Antibody mutations against GidA: a question-and-answer walk through the interface

The target is the bacterial tRNA uridine 5-carboxymethylaminomethyl modification enzyme GidA.

Target sequence: MVENQIKYEGYIKRQLEEIEKYRRNEDTALPSDMDYDSIKALSSEVIQKLSDHRPETIGQASRLQGVTPASISILLVYLKTYKR

Starting antibody, heavy chain (H:) and light chain (L:), each numbered sequentially: VH: QVQLPESGPRLVKPSETLSLTCSVSGESISKKNYRWTWIRQHPGKGLEWIGNIEASGSTNYSPSLKTRLTISIDTSKNQFYLRLNSATAADTAVYYCARRGPLIPPNSSKGSDENVWGQGTTVTVSS VL: DIVMTQSPLSLPVTPGEPASISCRSSQSLVDSDGINFLDWYLQKPGQSPQLLIYLASNRFSGVPDRFSGSGSGTYFTLKISRVEAEDVGVYYCMQQFQSPRTFGQGTKVEIK

Computed backbone of the complex, before any changes:
Amino acid sequence: MVENQIKYEGYIKRQLEEIEKYRRNEDTALPSDMDYDSIKALSSEVIQKLSDHRPETIGQASRLQGVTPASISILLVYLKTYKR
Amino acid sequence: QVQLPESGPRLVKPSETLSLTCSVSGESISKKNYRWTWIRQHPGKGLEWIGNIEASGSTNYSPSLKTRLTISIDTSKNQFYLRLNSATAADTAVYYCARRGPLIPPNSSKGSDENVWGQGTTVTVSS
Amino acid sequence: DIVMTQSPLSLPVTPGEPASISCRSSQSLVDSDGINFLDWYLQKPGQSPQLLIYLASNRFSGVPDRFSGSGSGTYFTLKISRVEAEDVGVYYCMQQFQSPRTFGQGTKVEIK
């Protein structure tokens, strides 16, 4: 009983942290002229989706069918390293 | 394989303009995600970042060199250039061009170099 | 400008032994998301610099796993778990947190 509550509370804490991370990045802008073809870590399917839809933000990109959390992580690292 | 040979005069007289060319092969310089960069290494000293240019023509210059510095790009020749006016002995260095790309998790990057340097060219500023 | 200070500036090593190089920045290099904008380069004798570690702890493509980077904020460390003869050269840290990008003075690693 206590063991299950501790595991459940840890799970809830991690979920809240993930929600806040996504909220923090949801409005992160994607340049309108971004060259997704040059981001070699992305799959061809994801490249095509992003190039066709041209989402304005990371949040919009994350809601496209076939765009995985891994793809979003790649985009976030790309944006932080490229613009600096 | 991407290569970035530097070329230009090895000896420059004081007060004259130091001019170098970086010729990019193995990839188009028109890609928007790269910064085409000049870096120099002074004799017996470390590395100094000079500046960079993007395919759009957008530049970023070291503040200490900005008043004498022009970096330009010619996408039709697949080249970018360094001009440093009013050269002095302090500009004596090995000059490198480099491609700096976004650095992302390496899973597929074994066959991809996102940070590539030329071999360097020595420029001496002397009478 | 952010000043980057390396220690030691000269590091004689015996092959097979570990080596450690530190880099200190005059300002914090970590952003609000915990990303540290610090890279490590190696310049082997007669060669151009090559990237080893980016964003404090990520090994660049083709870099052996005996190289590791750590640290955050203003203090960073590059470690070589077992030095090999091919590891000789000058090691540089570089910050990419803000313009102008600045390098440390270099640490010359050589076989003693």

Structures and binding effects alike are computed, with a model judging each interface; nothing here is measured.

1. Q: The first mutant carries H:p.Asn33His + H:p.Pro105Asn, one mutation in the first heavy-chain loop and one in the third. How does it compare with the starting antibody? A: The modelled interface deteriorates, so the starting antibody stays the working design. His33 brings an aromatic ring and Asn105 a polar side chain, but neither the starting antibody nor this mutant is placed on the target with confidence. There are no trustworthy contacts to compare, and the result goes unexplained.

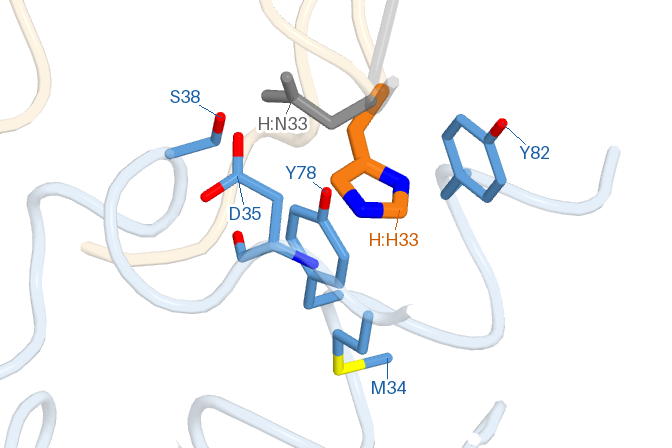
Close-up of H:p.Asn33His, old side chain gray and new one orange, with target residues Met34, Asp35, Ser38, Tyr78 and Tyr82 in blue. Throughout, dashed lines are the polar contacts of just the one model drawn; a bond that most other predictions lack is treated as absent in the text.

2. Q: L:p.Phe97Glu swaps a large aromatic side chain for a negatively charged one in the third light-chain loop. What does the calculation make of it? A: It is strongly favored, and the mutant becomes the working design. No reliable contact can be assigned to L:Phe97 beforehand. Afterwards the antibody has a confident placement, in which L:Glu97 packs against target Arg84 and forms a salt bridge with it. The likely reason is charge: an acidic side chain suits a basic target residue.

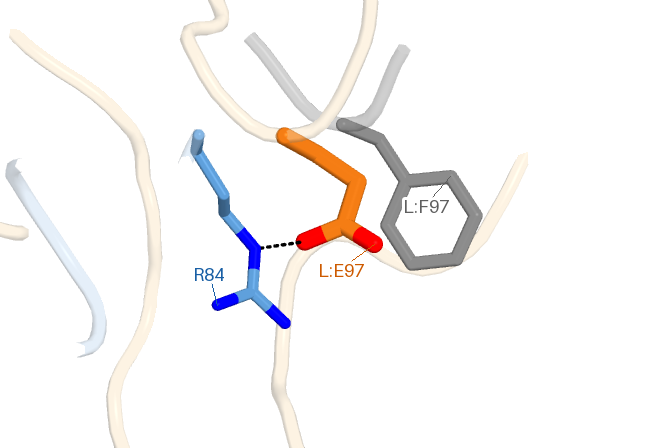
Close-up of L:p.Phe97Glu with target residue Arg84.

3. Q: The next mutant combines H:p.Lys31Thr + H:p.Lys32Asn + H:p.Pro102Tyr + L:p.Phe37Tyr. Do these four mutations help the working design? A: Predicted affinity is much lower, and the working design is unchanged. In it, H:Lys31 only grazes target Asp35, H:Lys32 has a salt bridge with target Asp33, H:Pro102 packs on target Tyr78, and L:Phe37 lies against target Lys80, Thr81 and Arg84. The mutant has no confident placement, so none of its new contacts can be read. Losing the positive charge at H:32 may contribute, but four simultaneous mutations cannot be told apart.

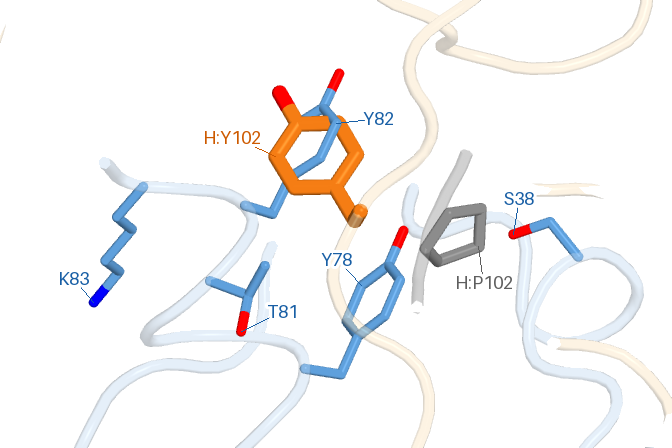
Close-up of H:p.Pro102Tyr, the variant laid onto the earlier design's pose, with target residues Ser38, Tyr78, Thr81, Tyr82 and Lys83.

4. Q: Now H:p.Lys32Arg + H:p.Asn33Gln + H:p.Ile104Thr + L:p.Gln96Met go in together. Is this mutant a stronger or a weaker binder by prediction? A: It is expected to be a stronger one, and it becomes the working design. H:Arg32 keeps the salt bridge with target Asp33 and also packs on it. H:Gln33 keeps a hydrogen bond to target Ser38 and packing on Tyr82, but gives up its predecessor's contacts with target Asp35 and Tyr78. H:Thr104 still packs on target Ile74 and Tyr78, though no longer on Ala41 or Val77. L:Met96 packs on target Thr81, where L:Gln96 made only slight contact with Arg84. Contacts are both won and lost, so the gain belongs to the set, not to any one mutation.

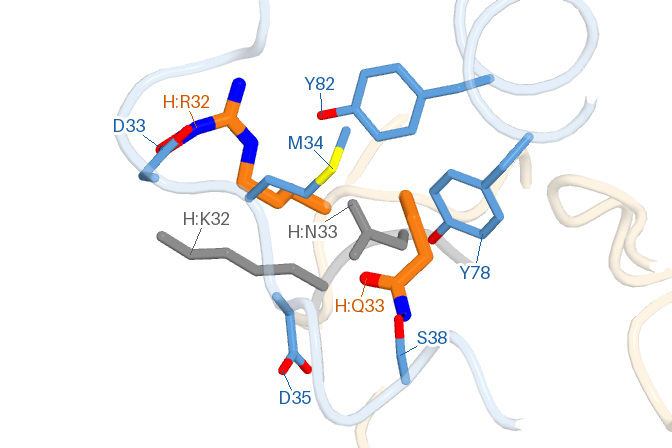
Close-up of H:p.Asn33Gln and H:p.Lys32Arg with target residues Asp33, Met34, Asp35, Ser38, Tyr78 and Tyr82.

5. Q: H:p.Arg35Leu + H:p.Leu103Ile changes a charged residue in the first heavy-chain loop and reshapes a nonpolar one in the third. What follows? A: The pair is disfavored by the calculation, and the working design stays. The side chain of H:Arg35 hydrogen-bonds to the backbone of target Tyr82 and packs on Arg84. H:Leu35 packs on target Lys83 and Arg84 but loses that bond, as a side chain with no polar group must. H:Ile103 keeps both the packing and the backbone hydrogen bond to target Thr81 that H:Leu103 makes. The contacts therefore point towards position 35, although the two mutations were not separated.

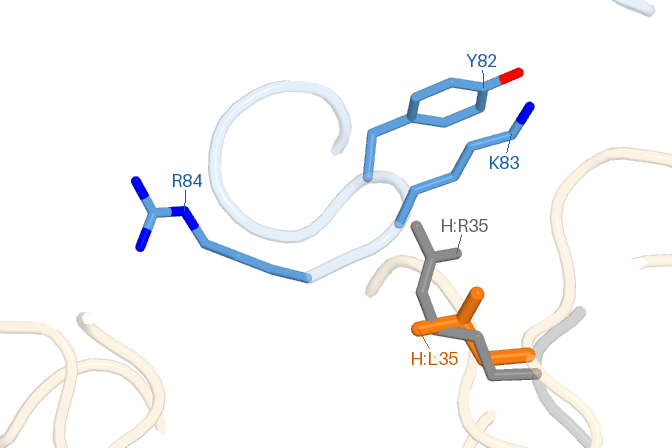
Close-up of H:p.Arg35Leu with target residues Tyr82, Lys83 and Arg84.

6. Q: H:p.Arg32His + L:p.Asp33Ser touches the first loop of each chain. How does the mutant fare? A: The modelled interface deteriorates severely, and the working design is kept. H:His32 still packs on target Asp33 but no longer has the salt bridge of H:Arg32. L:Asp33 forms salt bridges with target Arg24 and Lys80, a hydrogen bond to Asn25 and packing on Lys21 and Lys80; L:Ser33 retains only a hydrogen bond to Lys80. Weakened charge pairing at both sites is a plausible cause, with the shares unknown.

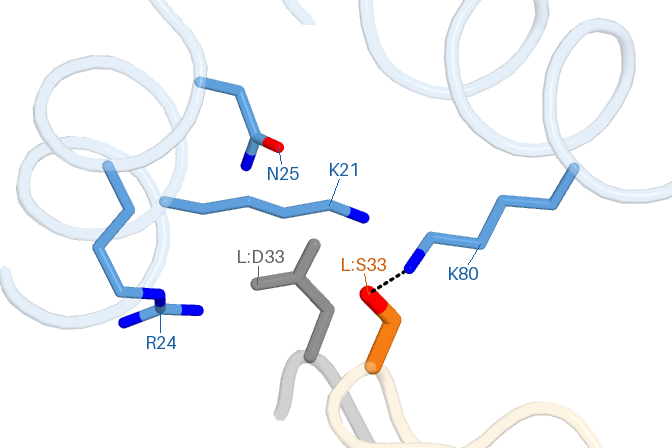
Close-up of L:p.Asp33Ser with target residues Lys21, Arg24, Asn25 and Lys80.

7. Q: L:p.Leu55Glu puts a negative charge in the second light-chain loop. Does the interface accept it? A: No: the mutant is expected to be a far weaker binder, and the working design does not change. L:Leu55 packs on target Thr81, whereas the mutant has no confident placement at all. A charged side chain probably makes a poor substitute for nonpolar packing here, yet one lost contact hardly accounts for so large a drop.

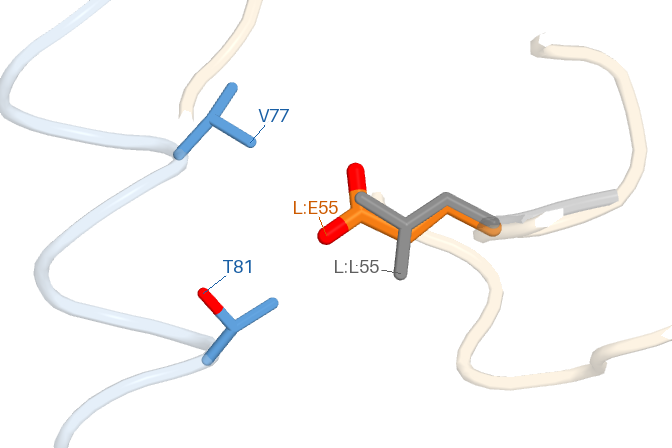
Close-up of L:p.Leu55Glu, the variant laid onto the earlier design's pose, with target residues Val77 and Thr81.

8. Q: What does the calculation say of H:p.Arg32Tyr + H:p.Pro102Ala + H:p.Thr104Asn + L:p.Leu55Asp? A: Predicted affinity falls sharply, leaving the working design in place. There, H:Arg32 pairs with target Asp33, H:Pro102 packs on Tyr78 and Tyr82, H:Thr104 packs on Ile74 and Tyr78, and L:Leu55 packs on Thr81. None of these contacts can be confirmed in the mutant, whose placement is not confident. The lost charge at H:32 and the added one at L:55 are both suspects, but the blame cannot be divided.

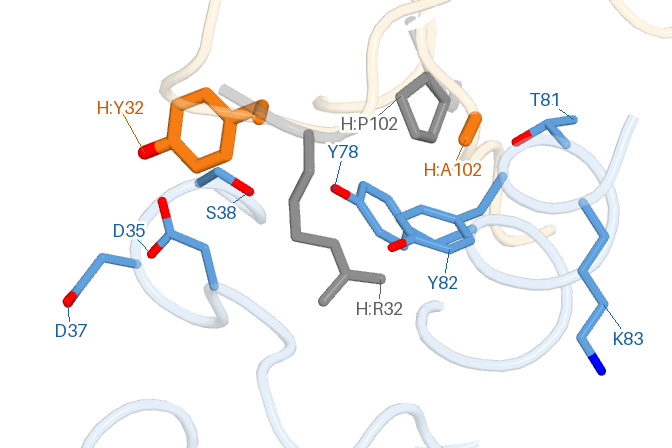
Close-up of H:p.Arg32Tyr and H:p.Pro102Ala, the variant laid onto the earlier design's pose, with target residues Asp35, Asp37, Ser38, Tyr78, Thr81, Tyr82 and Lys83.

9. Q: L:p.Met96Asp places an acidic residue next to L:Glu97, in the third light-chain loop. Is a second negative charge useful there? A: The mutation is strongly disfavored, so L:Met96 remains in the working design. Its packing on target Thr81 disappears, and L:Asp96 offers a backbone hydrogen bond to target Arg84 instead. Other contacts go too, including the bond from H:Arg35 to the backbone of target Tyr82. A short, charged side chain likely cannot replace the nonpolar packing of methionine.

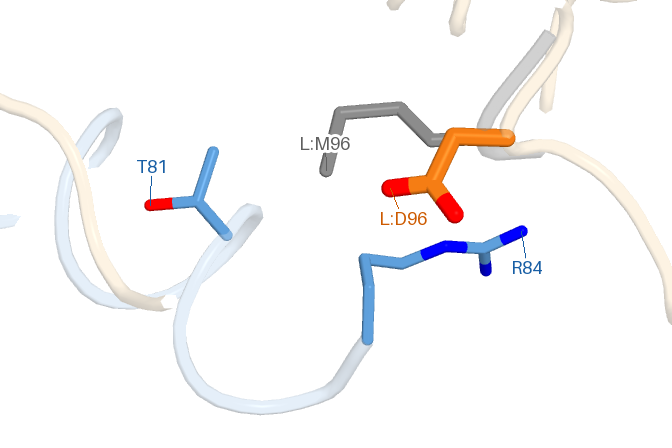
Close-up of L:p.Met96Asp with target residues Thr81 and Arg84.

10. Q: With L:p.Asp33Met, a charged residue in the first light-chain loop becomes a nonpolar one. What is the effect? A: The mutant is predicted to be a weaker binder, and the working design stands. L:Met33 packs on target Leu76 and Lys80, but the salt bridges of L:Asp33 with target Arg24 and Lys80 are gone, as is its hydrogen bond to Asn25. The new packing appears not to repay the lost negative charge beside these basic residues.

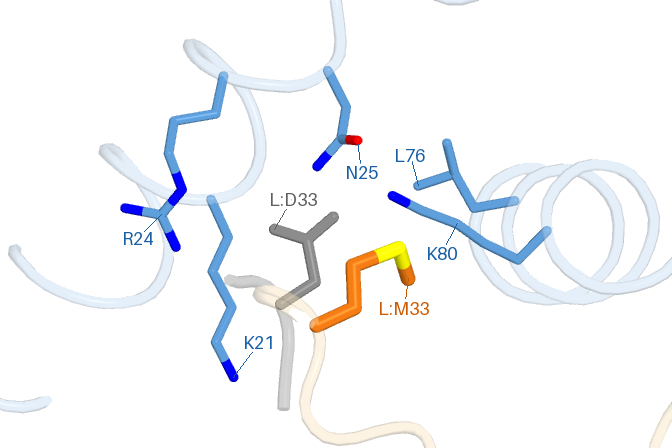
Close-up of L:p.Asp33Met with target residues Lys21, Arg24, Asn25, Leu76 and Lys80.

11. Q: H:p.Arg32Asn + L:p.Asp31Asn neutralizes one charge on each chain. Can polar side chains stand in? A: Not by this calculation, which puts the mutant far below the working design; the latter is retained. H:Arg32 has its salt bridge with target Asp33, and L:Asp31 has one with target Lys80 as well as packing on it. The mutant lacks a confident placement. Asparagine carries no charge, so losing both pairs is a reasonable explanation, though neither mutation is tested separately.

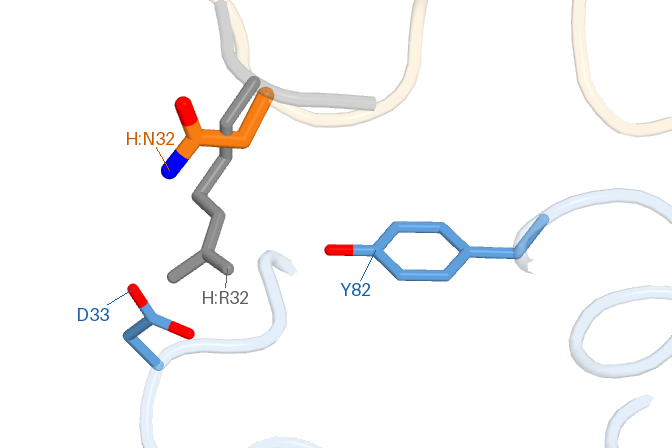
Close-up of H:p.Arg32Asn, the variant laid onto the earlier design's pose, with target residues Asp33 and Tyr82.

12. Q: H:p.Lys110Pro + L:p.Ser32Ala removes a charge from the third heavy-chain loop and a hydroxyl from the first light-chain loop. Where does that lead? A: The modelled interface improves, and this mutant is the new working design. H:Lys110 packs on target Lys40, while H:Pro110 has no steady contact with the target. L:Ala32 keeps the hydrogen bond to target Arg24 because the residue's backbone, not its side chain, makes it. Relief from two like charges sitting together may help, but the mutations are not separated.

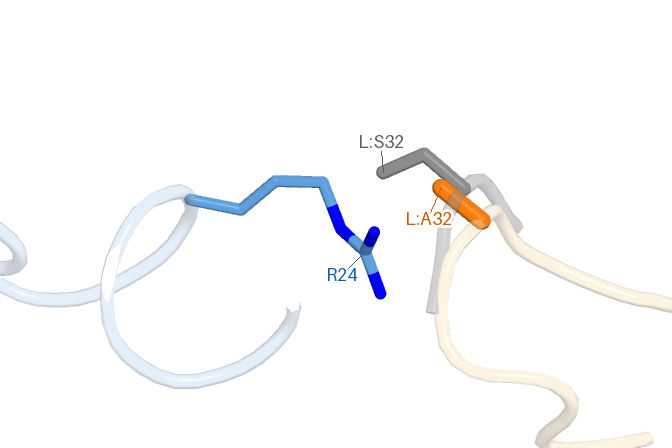
Close-up of L:p.Ser32Ala with target residue Arg24.

13. Q: H:p.Pro105Tyr introduces a large aromatic side chain in the third heavy-chain loop. How is it judged? A: It is favored by the calculation and joins the working design. Both H:Pro105 and H:Tyr105 pack on target Val77. Nearby, the side chain of H:Thr104 gains a hydrogen bond to the backbone of target Ile74, and H:Pro106 now packs on Ile74. Tyrosine's larger aromatic surface plausibly suits this nonpolar patch.

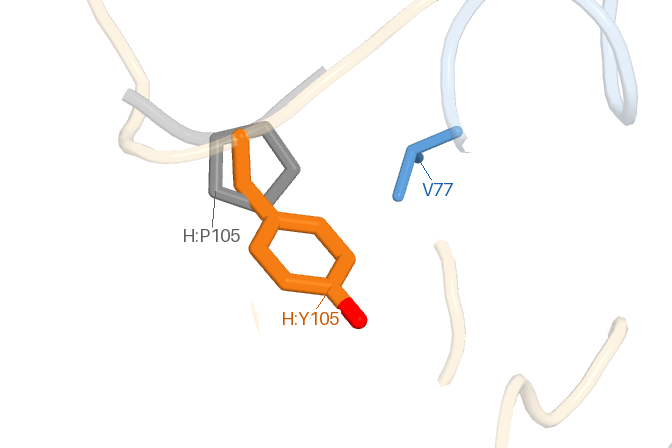
Close-up of H:p.Pro105Tyr with target residue Val77.

14. Q: H:p.Arg35Gly takes away an entire side chain in the first heavy-chain loop. What happens to the prediction? A: Predicted affinity is lower, and H:Arg35 stays in the working design. Its side chain hydrogen-bonds to the backbone of target Tyr82, Lys83 and Arg84 and packs on Arg84; H:Gly35 has no steady target contact. A new salt bridge between H:Glu54 and target Lys83 evidently does not compensate. With no side chain, glycine cannot supply those bonds.

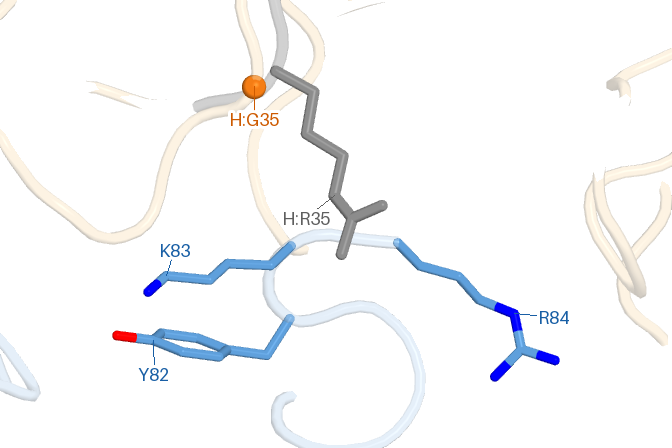
Close-up of H:p.Arg35Gly with target residues Tyr82, Lys83 and Arg84.

15. Q: H:p.Arg35Gln keeps a polar side chain at the same position but drops its charge. Is that enough? A: The modelled interface deteriorates again, so the working design is unaltered. H:Gln35 hydrogen-bonds to the backbone of target Lys83 and packs on Lys83 and Arg84, but the bonds to the backbone of Tyr82 and Arg84 are lost. The shorter glutamine probably cannot cover everything arginine reaches.

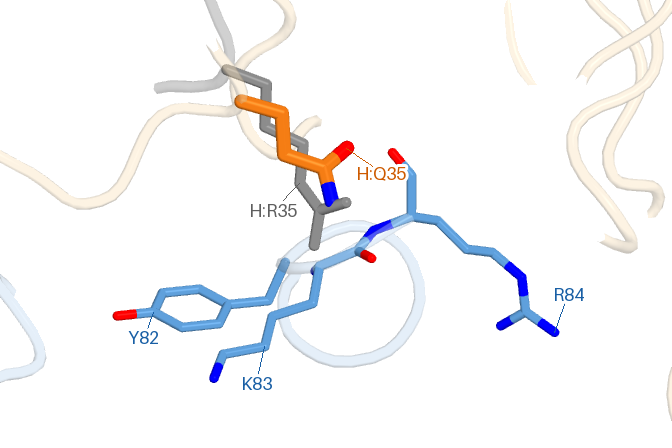
Close-up of H:p.Arg35Gln with target residues Tyr82, Lys83 and Arg84.

The best design overall is the mutant from question 13, carrying H:p.Pro105Tyr on top of the mutations accepted in questions 2, 4 and 12. It is predicted to be a far stronger binder than the starting antibody, with a confidently modelled interface.

Final design: VH: QVQLPESGPRLVKPSETLSLTCSVSGESISKRQYRWTWIRQHPGKGLEWIGNIEASGSTNYSPSLKTRLTISIDTSKNQFYLRLNSATAADTAVYYCARRGPLTYPNSSPGSDENVWGQGTTVTVSS VL: DIVMTQSPLSLPVTPGEPASISCRSSQSLVDADGINFLDWYLQKPGQSPQLLIYLASNRFSGVPDRFSGSGSGTYFTLKISRVEAEDVGVYYCMQMEQSPRTFGQGTKVEIK

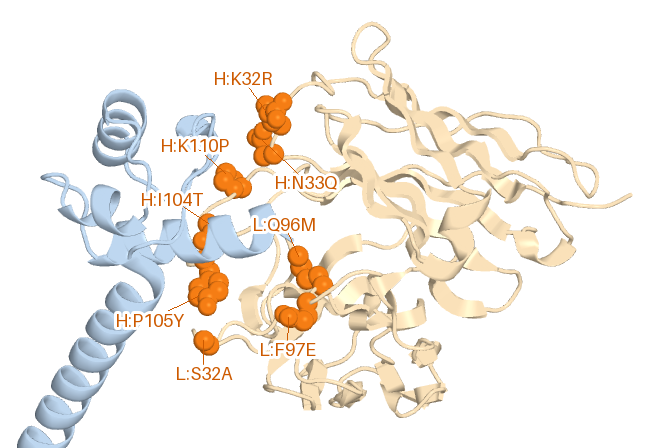
The whole final complex, target pale blue and binder pale orange, with the side chains that differ from the start shown as orange spheres.

What does this target want from a binder? The predictions favor matching its charges first. Negative side chains suit its basic residues: L:Glu97 faces target Arg84, L:Asp33 faces Arg24 and Lys80, and L:Asp31 faces Lys80. The case is clearest for L:97 and L:33, where single mutations were tried; L:31 was changed only alongside H:32. A positive side chain at H:32 suits target Asp33. Histidine, tyrosine and asparagine all fare much worse there, though always in company with other mutations.

H:35 calls for arginine, whose side chain reaches the target backbone around Tyr82 to Arg84; leucine, glycine and glutamine are all predicted to be worse, the leucine in a pair. Nonpolar side chains are favored at L:55 and L:96, against target Thr81, and acidic ones are best avoided at both. Tyrosine at H:105 suits the patch around target Val77. H:Pro102 and H:Thr104 also pack on the target's nonpolar and aromatic residues, but their replacements came only in groups, so advice there stays tentative. So does the hint that lysine at H:110, close to target Lys40, is better avoided.